# Fitting a minibinder to a NUDIX hydrolase

How does a small protein grip a surface that mixes oily side chains with charges and exposed backbone? Covering hydrophobic groups usually pays, but a buried polar group needs a partner to replace its water. That is the problem at this site on a NUDIX hydrolase from Bacteroidota.

The target: MNKVKEVFGNKVRIRASGLCFKEDAILLIKHNIGGQYLWAPPGGGVEFGESIDQTIIREFKEETSLNVKPGHFLFFNEFINKPLHAIELFYKINSFKGELAIGIDTELKEYKIIEDVDFFTQSQISNLPPDQLHTILKICNNPIELLHIRGQLK

The starting binder, 67 residues long: VKFTQIPVEDEDYDNVTAYSFIDEAGEEVILYLVRDEDGKVIAVAGYNKPVTPKEAEAFNKYVKANQ

Modelled complex:
């Protein structure tokens, strides 16, 4: 039938991400999606039967090699661009352990290649191309302010 | 790996392009690429099966070279 609808349509996807800070620097991942780069906090799709905390812990290990302790819910963002529809949940990360490194993944669960991972200060984010920044990185001058946002991003 | 742009049958998604390639098993694989209104790629997905990291890297290079 309609292959586009089979792949993308009739699905609202739940994603869970963590805002992880080292002092005033936020942990970001550089994704390569069809040749387009995107800097975003670590996170990914919630799988059937997996809690949000389990999702965040798994995604941080897979993407950054860090073992994290998720904290409380902060805010969510709704992304609609047909045929795509996602609810992105953002949680505080209370603590992390381990050595930061791009995680080794033998299979792609989502279509993206991780090209870099690091902690970014406000100044460093301001030097990144704006068209490569996730929406949440544009709503506050200082990323630490994201920890005080609640509810739905507007 | 050789990627060929193919027609998208659904006119309701004018921001979606489709590509095909032949995998190691000799099977045709279809990839869909989604752009936002500014032309920025926001998603890629495979029809009926996931792609390998090597296939994804090759496709990313192909798309970048043919922008």
């Amino acid at each position: 039938m309609n292959k586009v609808k089979e792949v993308f349509g009739n699905k609202v996807r739940i994603r869970a991400s963590g805002l992880c800070f080292k002092e005033d620097a936020i942990l970001l991942i550089k994704h390569n999606i069809g040749g387009q780069y995107l800097w975003a906090p670590p996170g990914g799709g919630v799988e059937f039967g997996e809690s949000i905390d389990q999702t965040i812990i798994r995604e941080f290990k897979e993407e950054t090699s860090l073992n994290v302790k998720p904290g409380h819910f902060l805010f969510f963002n709704e992304f609609i661009n047909k045929p795509l529809h996602a609810i992105e949940l953002f949680y505080k990360i209370n603590s992390f352990k381990g050595e930061l490194a791009i995680g080794i993944d033998t299979e792609l669960k989502e279509y993206k290649i991780i090209e870099d991972v690091d902690f970014f200060t406000q100044s460093q984010i301001s030097n990144l191309p704006p068209d490569q920044l996730h929406t949440i990185l544009k709503i506050c001058n200082n990323p630490i302010e994201l920890l005080h946002i609640r509810g739905q991003l507007k | 790996v050789k990627f060929t742009q193919i027609p998208v049958e659904d006119e309701d998604y004018d921001n979606v392009t489709a590509y095909s390639f032949i995998d190691e098993a000799g099977e045709e694989v279809i990839l869909y690429l989604v752009r936002d209104e500014d032309g920025k790629v926001i998603a890629v997905a495979g029809y009926n099966k996931p792609v390998t990291p090597k296939e994804a890297e090759a496709f990313n290079k192909y798309v970048k070279a043919n922008q």

Every structure and binding change here is a computational prediction, not an observation. Each step edits the binder and is compared with the parent sequence, the best design up to that point.

## The binder's helix and sheet

Do arginine 35 to phenylalanine, valine 51 to methionine and asparagine 60 to histidine help, hurt or change nothing? Arg35 grazes target Asn81, and Val51 rests on target Tyr111. Asn60, in the helix, hydrogen-bonds to target Tyr111 and the backbone of Asn32 and Gly34.

They are predicted to hurt badly, and the model cannot place the binder reliably. A bulkier histidine may break asparagine's hydrogen bonds, though the other edits could contribute.

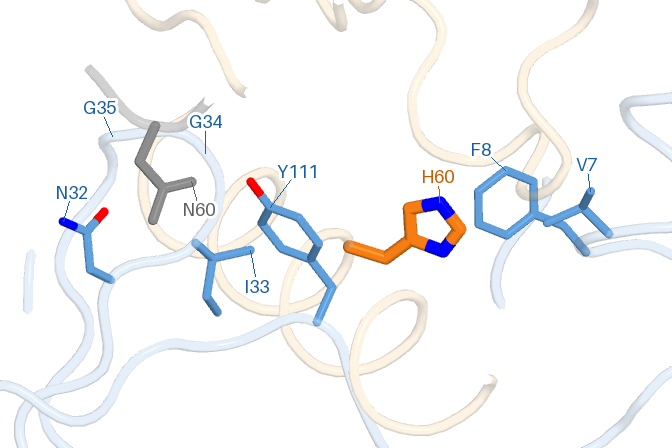
Asparagine 60 to histidine, laid onto the earlier design's pose near target Asn32, Gly34 and Tyr111, with the old side chain gray, the new one orange and target residues blue. Each close-up shows one of several predicted models, with close polar atoms joined by dashes; the text goes by what most predictions agree on, which may be fewer bonds.

Would tyrosine 32 to phenylalanine, glycine 46 to proline and alanine 56 to valine make a stronger or weaker candidate? In the sheet, Tyr32 covers target Lys3, Val4, Val7 and Phe8, while Gly46 brushes Val7. In the helix, Ala56 meets target Ile113 and Tyr111, hydrogen-bonding to the latter through its backbone.

Stronger, the model suggests, and all three edits carry forward. Phe32 keeps the same neighbors, Pro46 meets target Tyr111, and Val56 loses the hydrogen bond but reaches target Leu108. Shedding a hydroxyl and adding carbon plausibly suits these oily patches, though the credit is shared.

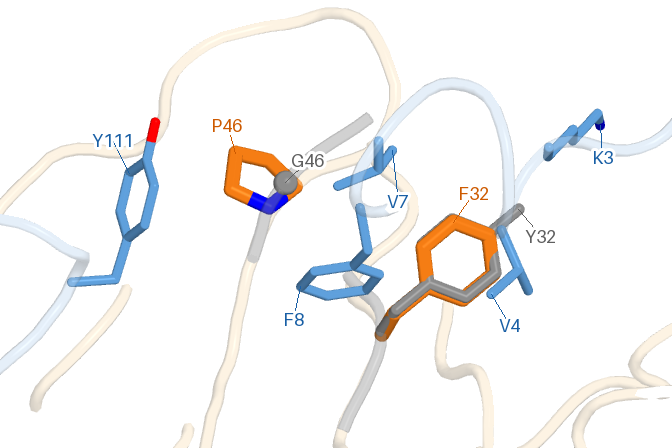
Tyrosine 32 to phenylalanine and glycine 46 to proline, with target Val4, Val7, Phe8 and Tyr111.

Is affinity gained or lost with valine 41 to alanine and tyrosine 47 to glycine? Both sit in loops, Val41 against target Ile33, and Tyr47 against target Lys3, Glu6 and Val7, with a hydrogen bond to Glu6.

Predicted affinity rises, and this becomes the parent sequence. Ala41 shifts to target Gly34, Gly47 only skims Val7, and binder Asn60 adds a hydrogen bond to target Asn32. Smaller residues may let the binder settle more comfortably, despite giving up contacts.

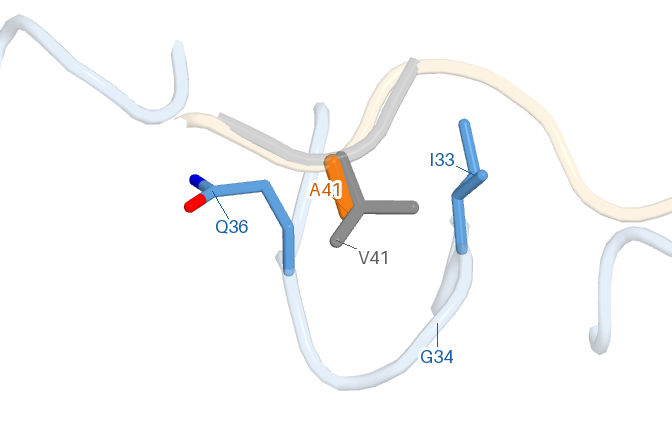
Valine 41 to alanine, with target Ile33, Gly34 and Gln36.

How does the design bind with alanine 45 to isoleucine and lysine 64 to leucine? Ala45 faces target Phe8 from the sheet, and Lys64 lightly touches target Gly35 and Tyr37 from the helix.

It is expected to bind more weakly than the parent sequence. Ile45 still meets only target Phe8, and Leu64 lies against Gly35. Isoleucine branches close to the backbone and may fit awkwardly, but the contacts show no clear cause.

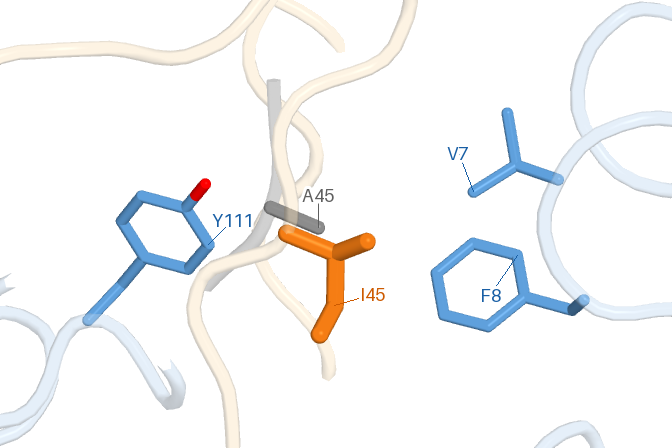
Alanine 45 to isoleucine, with target Val7, Phe8 and Tyr111.

## Around the target's Gly34 loop

Are lysine 40 to arginine and valine 63 to glutamine helpful, harmful or neutral? Loop residue Lys40 leans on target Gln36 and hydrogen-bonds to the backbone of Asp131. Val63, in the helix, touches target Gly34.

Neutral, by prediction, so neither is kept. Arg40 contacts both of lysine's partners without the hydrogen bond, and Gln63 stays by target Gly34. One long, positive side chain can apparently replace another here.

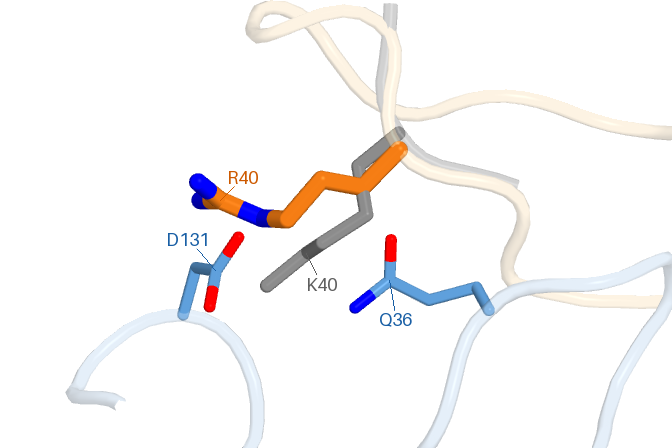
Lysine 40 to arginine, with target Gln36 and Asp131.

Is the candidate stronger or weaker with aspartate 12 to leucine, isoleucine 42 to aspartate and asparagine 60 to methionine? Asp12 grazes target Lys82, Ile42 sits against target Asn81 and Leu84, and Asn60 hydrogen-bonds to target Asn32 and Gly34.

Far weaker, the prediction says, with no trustworthy bound structure. Asp42 would put a charge beside a leucine, and methionine cannot reproduce asparagine's hydrogen bonds. Either could be responsible.

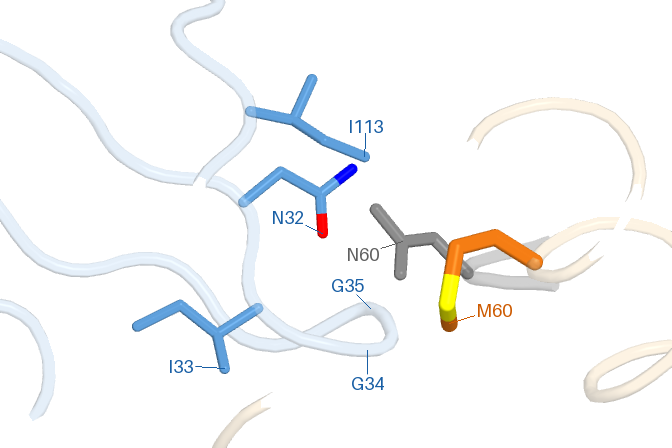
Asparagine 60 to methionine, with target Asn32, Ile33 and Gly34.

## The binder's loops and their neighbors

What happens to affinity with glutamate 9 to leucine, tyrosine 13 to methionine and alanine 43 to arginine? Glu9 brushes target Met1, Tyr13 spans target Val4, Lys5, Lys82 and Pro83, and Ala43, in the sheet, touches target Leu84.

Computed affinity falls. Leu9 only grazes target Asn2, Met13 lets go of Lys5, and Arg43 lies against Leu84. Losing a broad ring, or bringing charge to an oily spot, may outweigh the new hydrogen bonds that appear elsewhere.

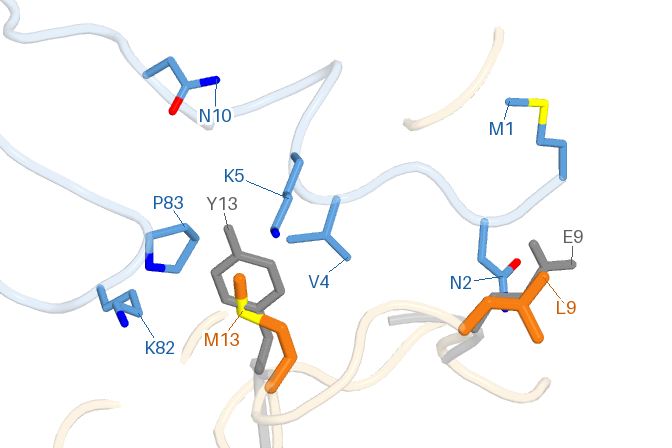
Tyrosine 13 to methionine and glutamate 9 to leucine, with target Met1, Asn2, Val4, Lys5, Lys82 and Pro83.

How do asparagine 15 to glutamine, valine 16 to alanine and valine 63 to leucine affect binding? Asn15 hydrogen-bonds to the backbone of target Lys82, Val16 touches target Val4 and Pro83, and Val63 meets target Gly34.

The modelled binding is weaker. Gln15 bonds to target Asn81 instead, and Ala16 no longer reaches Pro83. Leu63 stays at target Gly34, but binder Asn60 loses a hydrogen bond to target Asn32. These small losses probably add up.

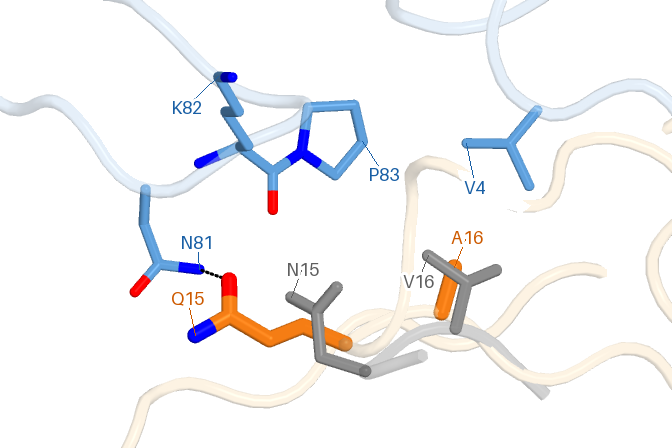
Asparagine 15 to glutamine and valine 16 to alanine, with target Val4, Asn81, Lys82 and Pro83.

Does it help or hurt to change glutamine 5 to glutamate, glutamate 9 to aspartate and alanine 41 to isoleucine? Gln5 has no lasting contact, Glu9 skims target Met1, and Ala41 rests on target Gly34.

The model says it hurts. Glu5 stays clear and Asp9 meets target Met1. Ile41 spreads over target Ile33, Gly34 and Gln36, with a backbone hydrogen bond to Gln36, yet binder Val34, Lys40 and Pro53 lose contacts. Bulk at position 41 may displace the binder, which fits the earlier result with alanine.

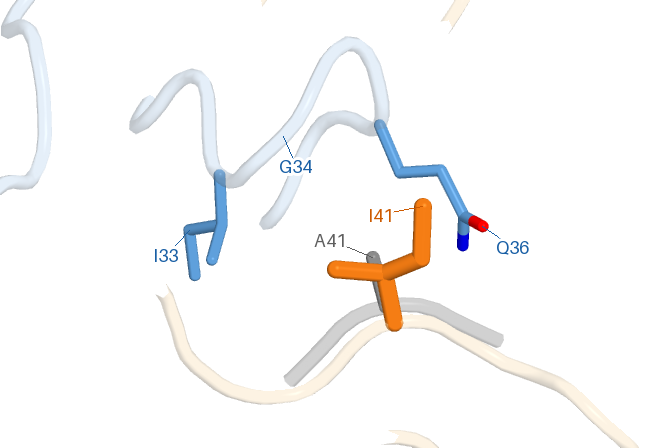
Alanine 41 to isoleucine, with target Ile33, Gly34 and Gln36.

## Around target Phe8, Ile113 and Asp131

Would valine 8 to phenylalanine, alanine 45 to methionine and glutamate 57 to methionine strengthen or weaken the candidate? Binder Val8 brushes target Val4, Ala45 faces target Phe8, and Glu57, in the helix, lies on target Ile113.

Neither: it is predicted to be equivalent, and the parent sequence stays. Binder Phe8 settles on target Val4, Met45 reaches target Val7, Phe8 and Tyr111, and Met57 keeps Ile113. Flexible methionine may fit where isoleucine struggled, but the extra contact brings no net gain.

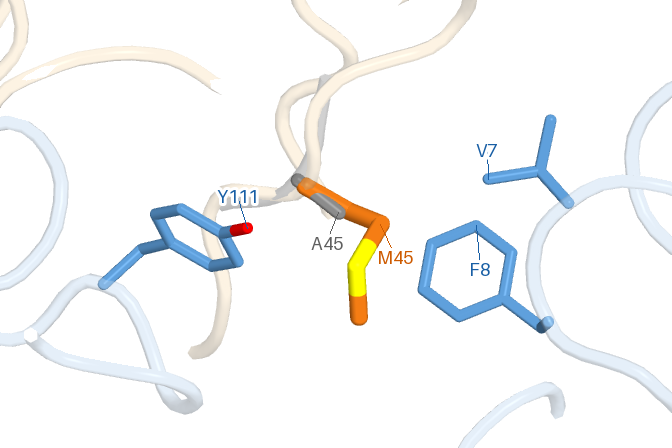
Alanine 45 to methionine, with target Val7, Phe8 and Tyr111.

Do glutamate 57 to lysine and lysine 64 to leucine raise or lower affinity? Glu57 touches target Ile113, while Lys64 grazes target Gly35 and Tyr37.

Predicted affinity holds steady, and the edits are dropped. Lys57 keeps target Ile113 despite the reversed charge, probably through its carbon chain. Leu64 just brushes target Gly35 and seems harmless, which points to Ile45 as the earlier problem.

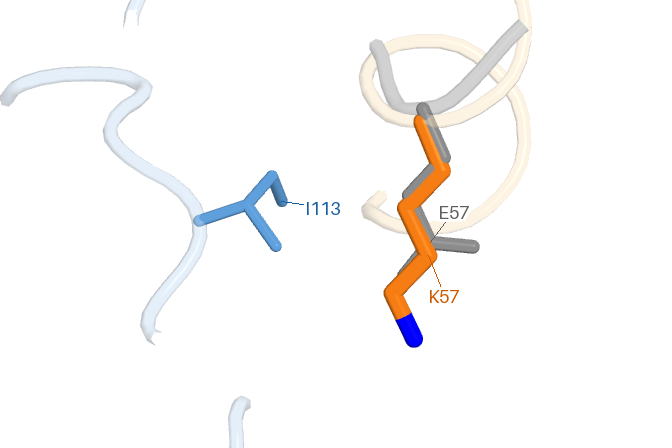
Glutamate 57 to lysine, with target Ile113.

How does binding respond to lysine 40 to arginine together with glutamate 57 to lysine? Lys40 contacts target Gln36 and the Asp131 backbone, and Glu57 contacts target Ile113.

It is expected to match the parent sequence, which is retained. Lys57 stays on target Ile113, and Arg40 now forms a salt bridge with target Asp131. That pairing may simply offset the lost backbone hydrogen bond.

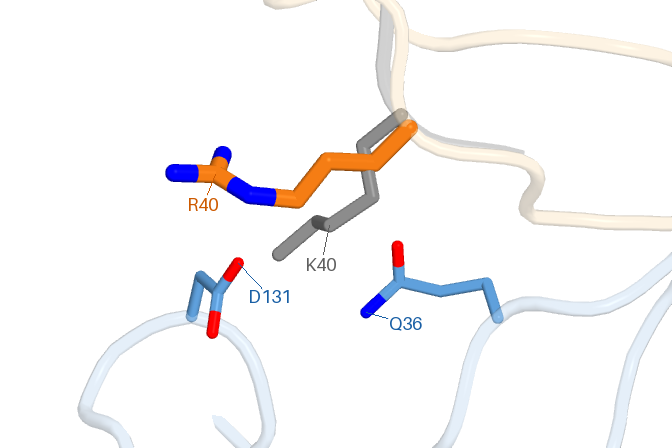
Lysine 40 to arginine, with target Gln36 and Asp131.

## Across the sheet, loops and helix

Do tyrosine 13 to serine, arginine 35 to phenylalanine and lysine 40 to threonine help or hurt? Tyr13 bridges target Val4, Lys5, Lys82 and Pro83, Arg35 grazes target Asn81, and Lys40 reaches target Gln36 and Asp131.

They hurt, according to the model. Ser13 and Thr40 keep only faint contact with target Val4 and Gln36 respectively, probably being too short. Phe35 hydrogen-bonds to target Asn81 through its backbone, so it seems unlikely to explain the first step's collapse alone.

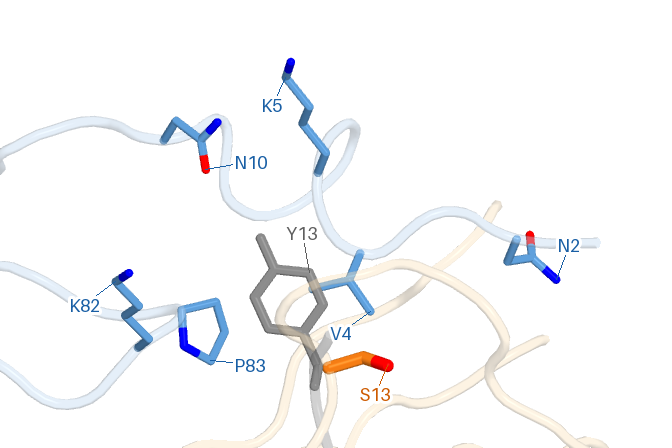
Tyrosine 13 to serine, with target Val4, Lys5, Lys82 and Pro83.

Would phenylalanine 32 to leucine, leucine 33 to phenylalanine and glutamate 57 to tyrosine yield a stronger or weaker candidate? Binder Phe32 covers target Val4, Val7 and Phe8, Leu33 brushes target Gly34, and Glu57 meets target Ile113.

A much weaker one, by prediction. Leu32 holds only target Val7, Phe33 presses on Gly34, and Tyr57 merely skims Ile113 and Glu115. Uncovering the target's hydrophobic helix face is the likeliest cause, though the new rings may add to it.

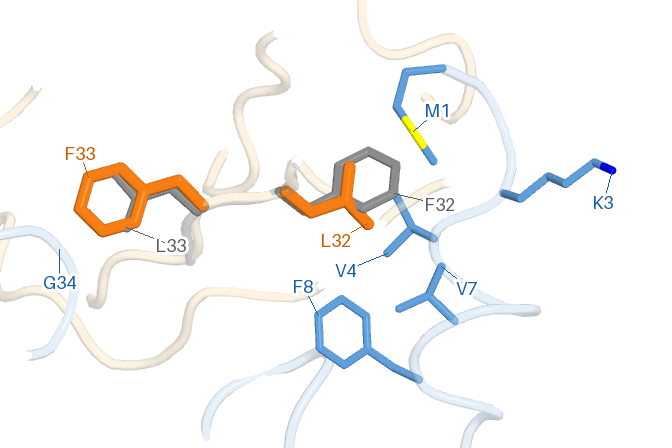
Phenylalanine 32 to leucine and leucine 33 to phenylalanine, with target Val4, Val7, Phe8 and Gly34.

Is affinity gained or lost with leucine 33 to methionine and glutamate 57 to isoleucine? Leu33 lightly touches target Gly34, and Glu57 lies against target Ile113.

Neither: computed affinity is conserved, and the parent sequence stands. Met33 sits more firmly on target Gly34, and Ile57 keeps Ile113. Position 57 seems indifferent to whether its side chain is charged or aliphatic.

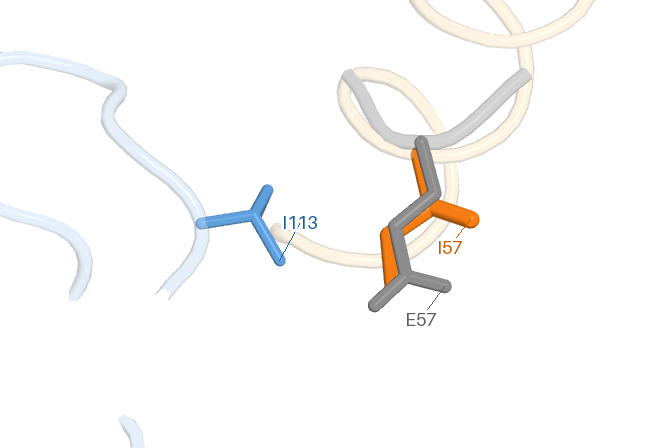
Glutamate 57 to isoleucine, with target Ile113.

How does the design bind with asparagine 15 to glutamate, glutamate 37 to leucine and asparagine 60 to serine? Asn15 hydrogen-bonds to the backbone of target Lys82, Glu37 grazes target Asn81, and Asn60 hydrogen-bonds to target Asn32 and Gly34.

More weakly than the parent sequence, the model predicts. Leu37 still grazes target Asn81, while Glu15 and Ser60 touch target Lys82 and Gly34 without the hydrogen bonds. Glutamate cannot donate one and serine is probably too short, so both losses may matter.

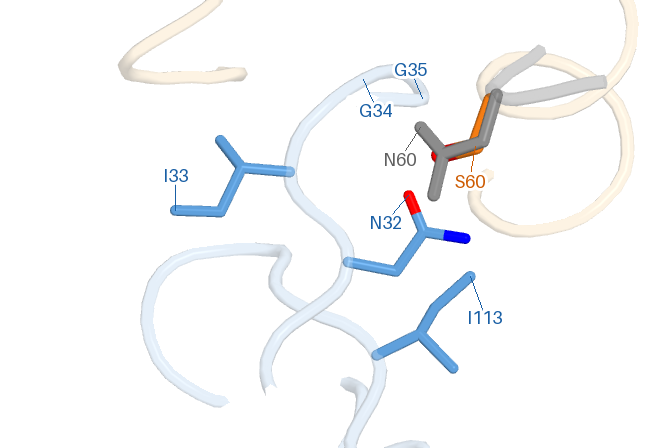
Asparagine 60 to serine, with target Asn32, Ile33 and Gly34.

## What this target wants

The best design comes from the third step and is predicted to bind far better than the start. It carries Phe32, Ala41, Pro46, Gly47 and Val56.

Its sequence: VKFTQIPVEDEDYDNVTAYSFIDEAGEEVILFLVRDEDGKAIAVAPGNKPVTPKEVEAFNKYVKANQ

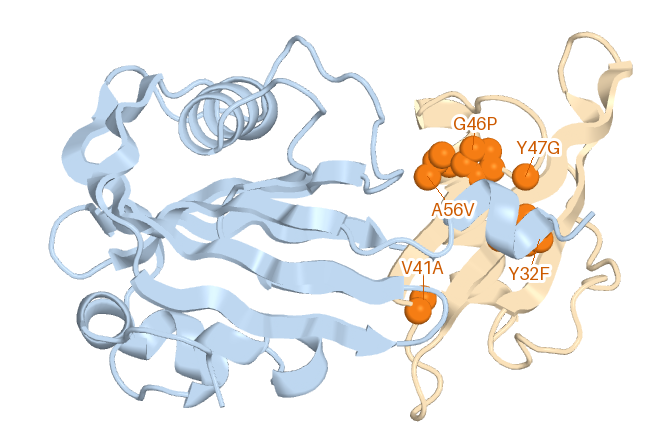
The final complex, with the target pale blue, the binder pale orange and side chains that differ from the start as orange spheres.

The predictions favor an aromatic ring at binder position 32, over target Val4, Val7 and Phe8, and tyrosine at 13, reaching Lys82 and Pro83. They favor compact nonpolar residues elsewhere: Ile42 and Ala43 at target Leu84, Pro46 at Tyr111, and Val56 at Leu108 and Ile113. Asparagines at binder positions 15 and 60 supply hydrogen bonds to the target's backbone, and every variant replacing either fares worse.

The model also prefers small residues at binder positions 41 and 47 and a long, positive one at 40, while 57 accepts varied non-aromatic side chains. Since edits came in groups, the warnings are inferences: avoid charge beside target Leu84, isoleucine at binder positions 41 and 45, and removing the rings at 13 and 32.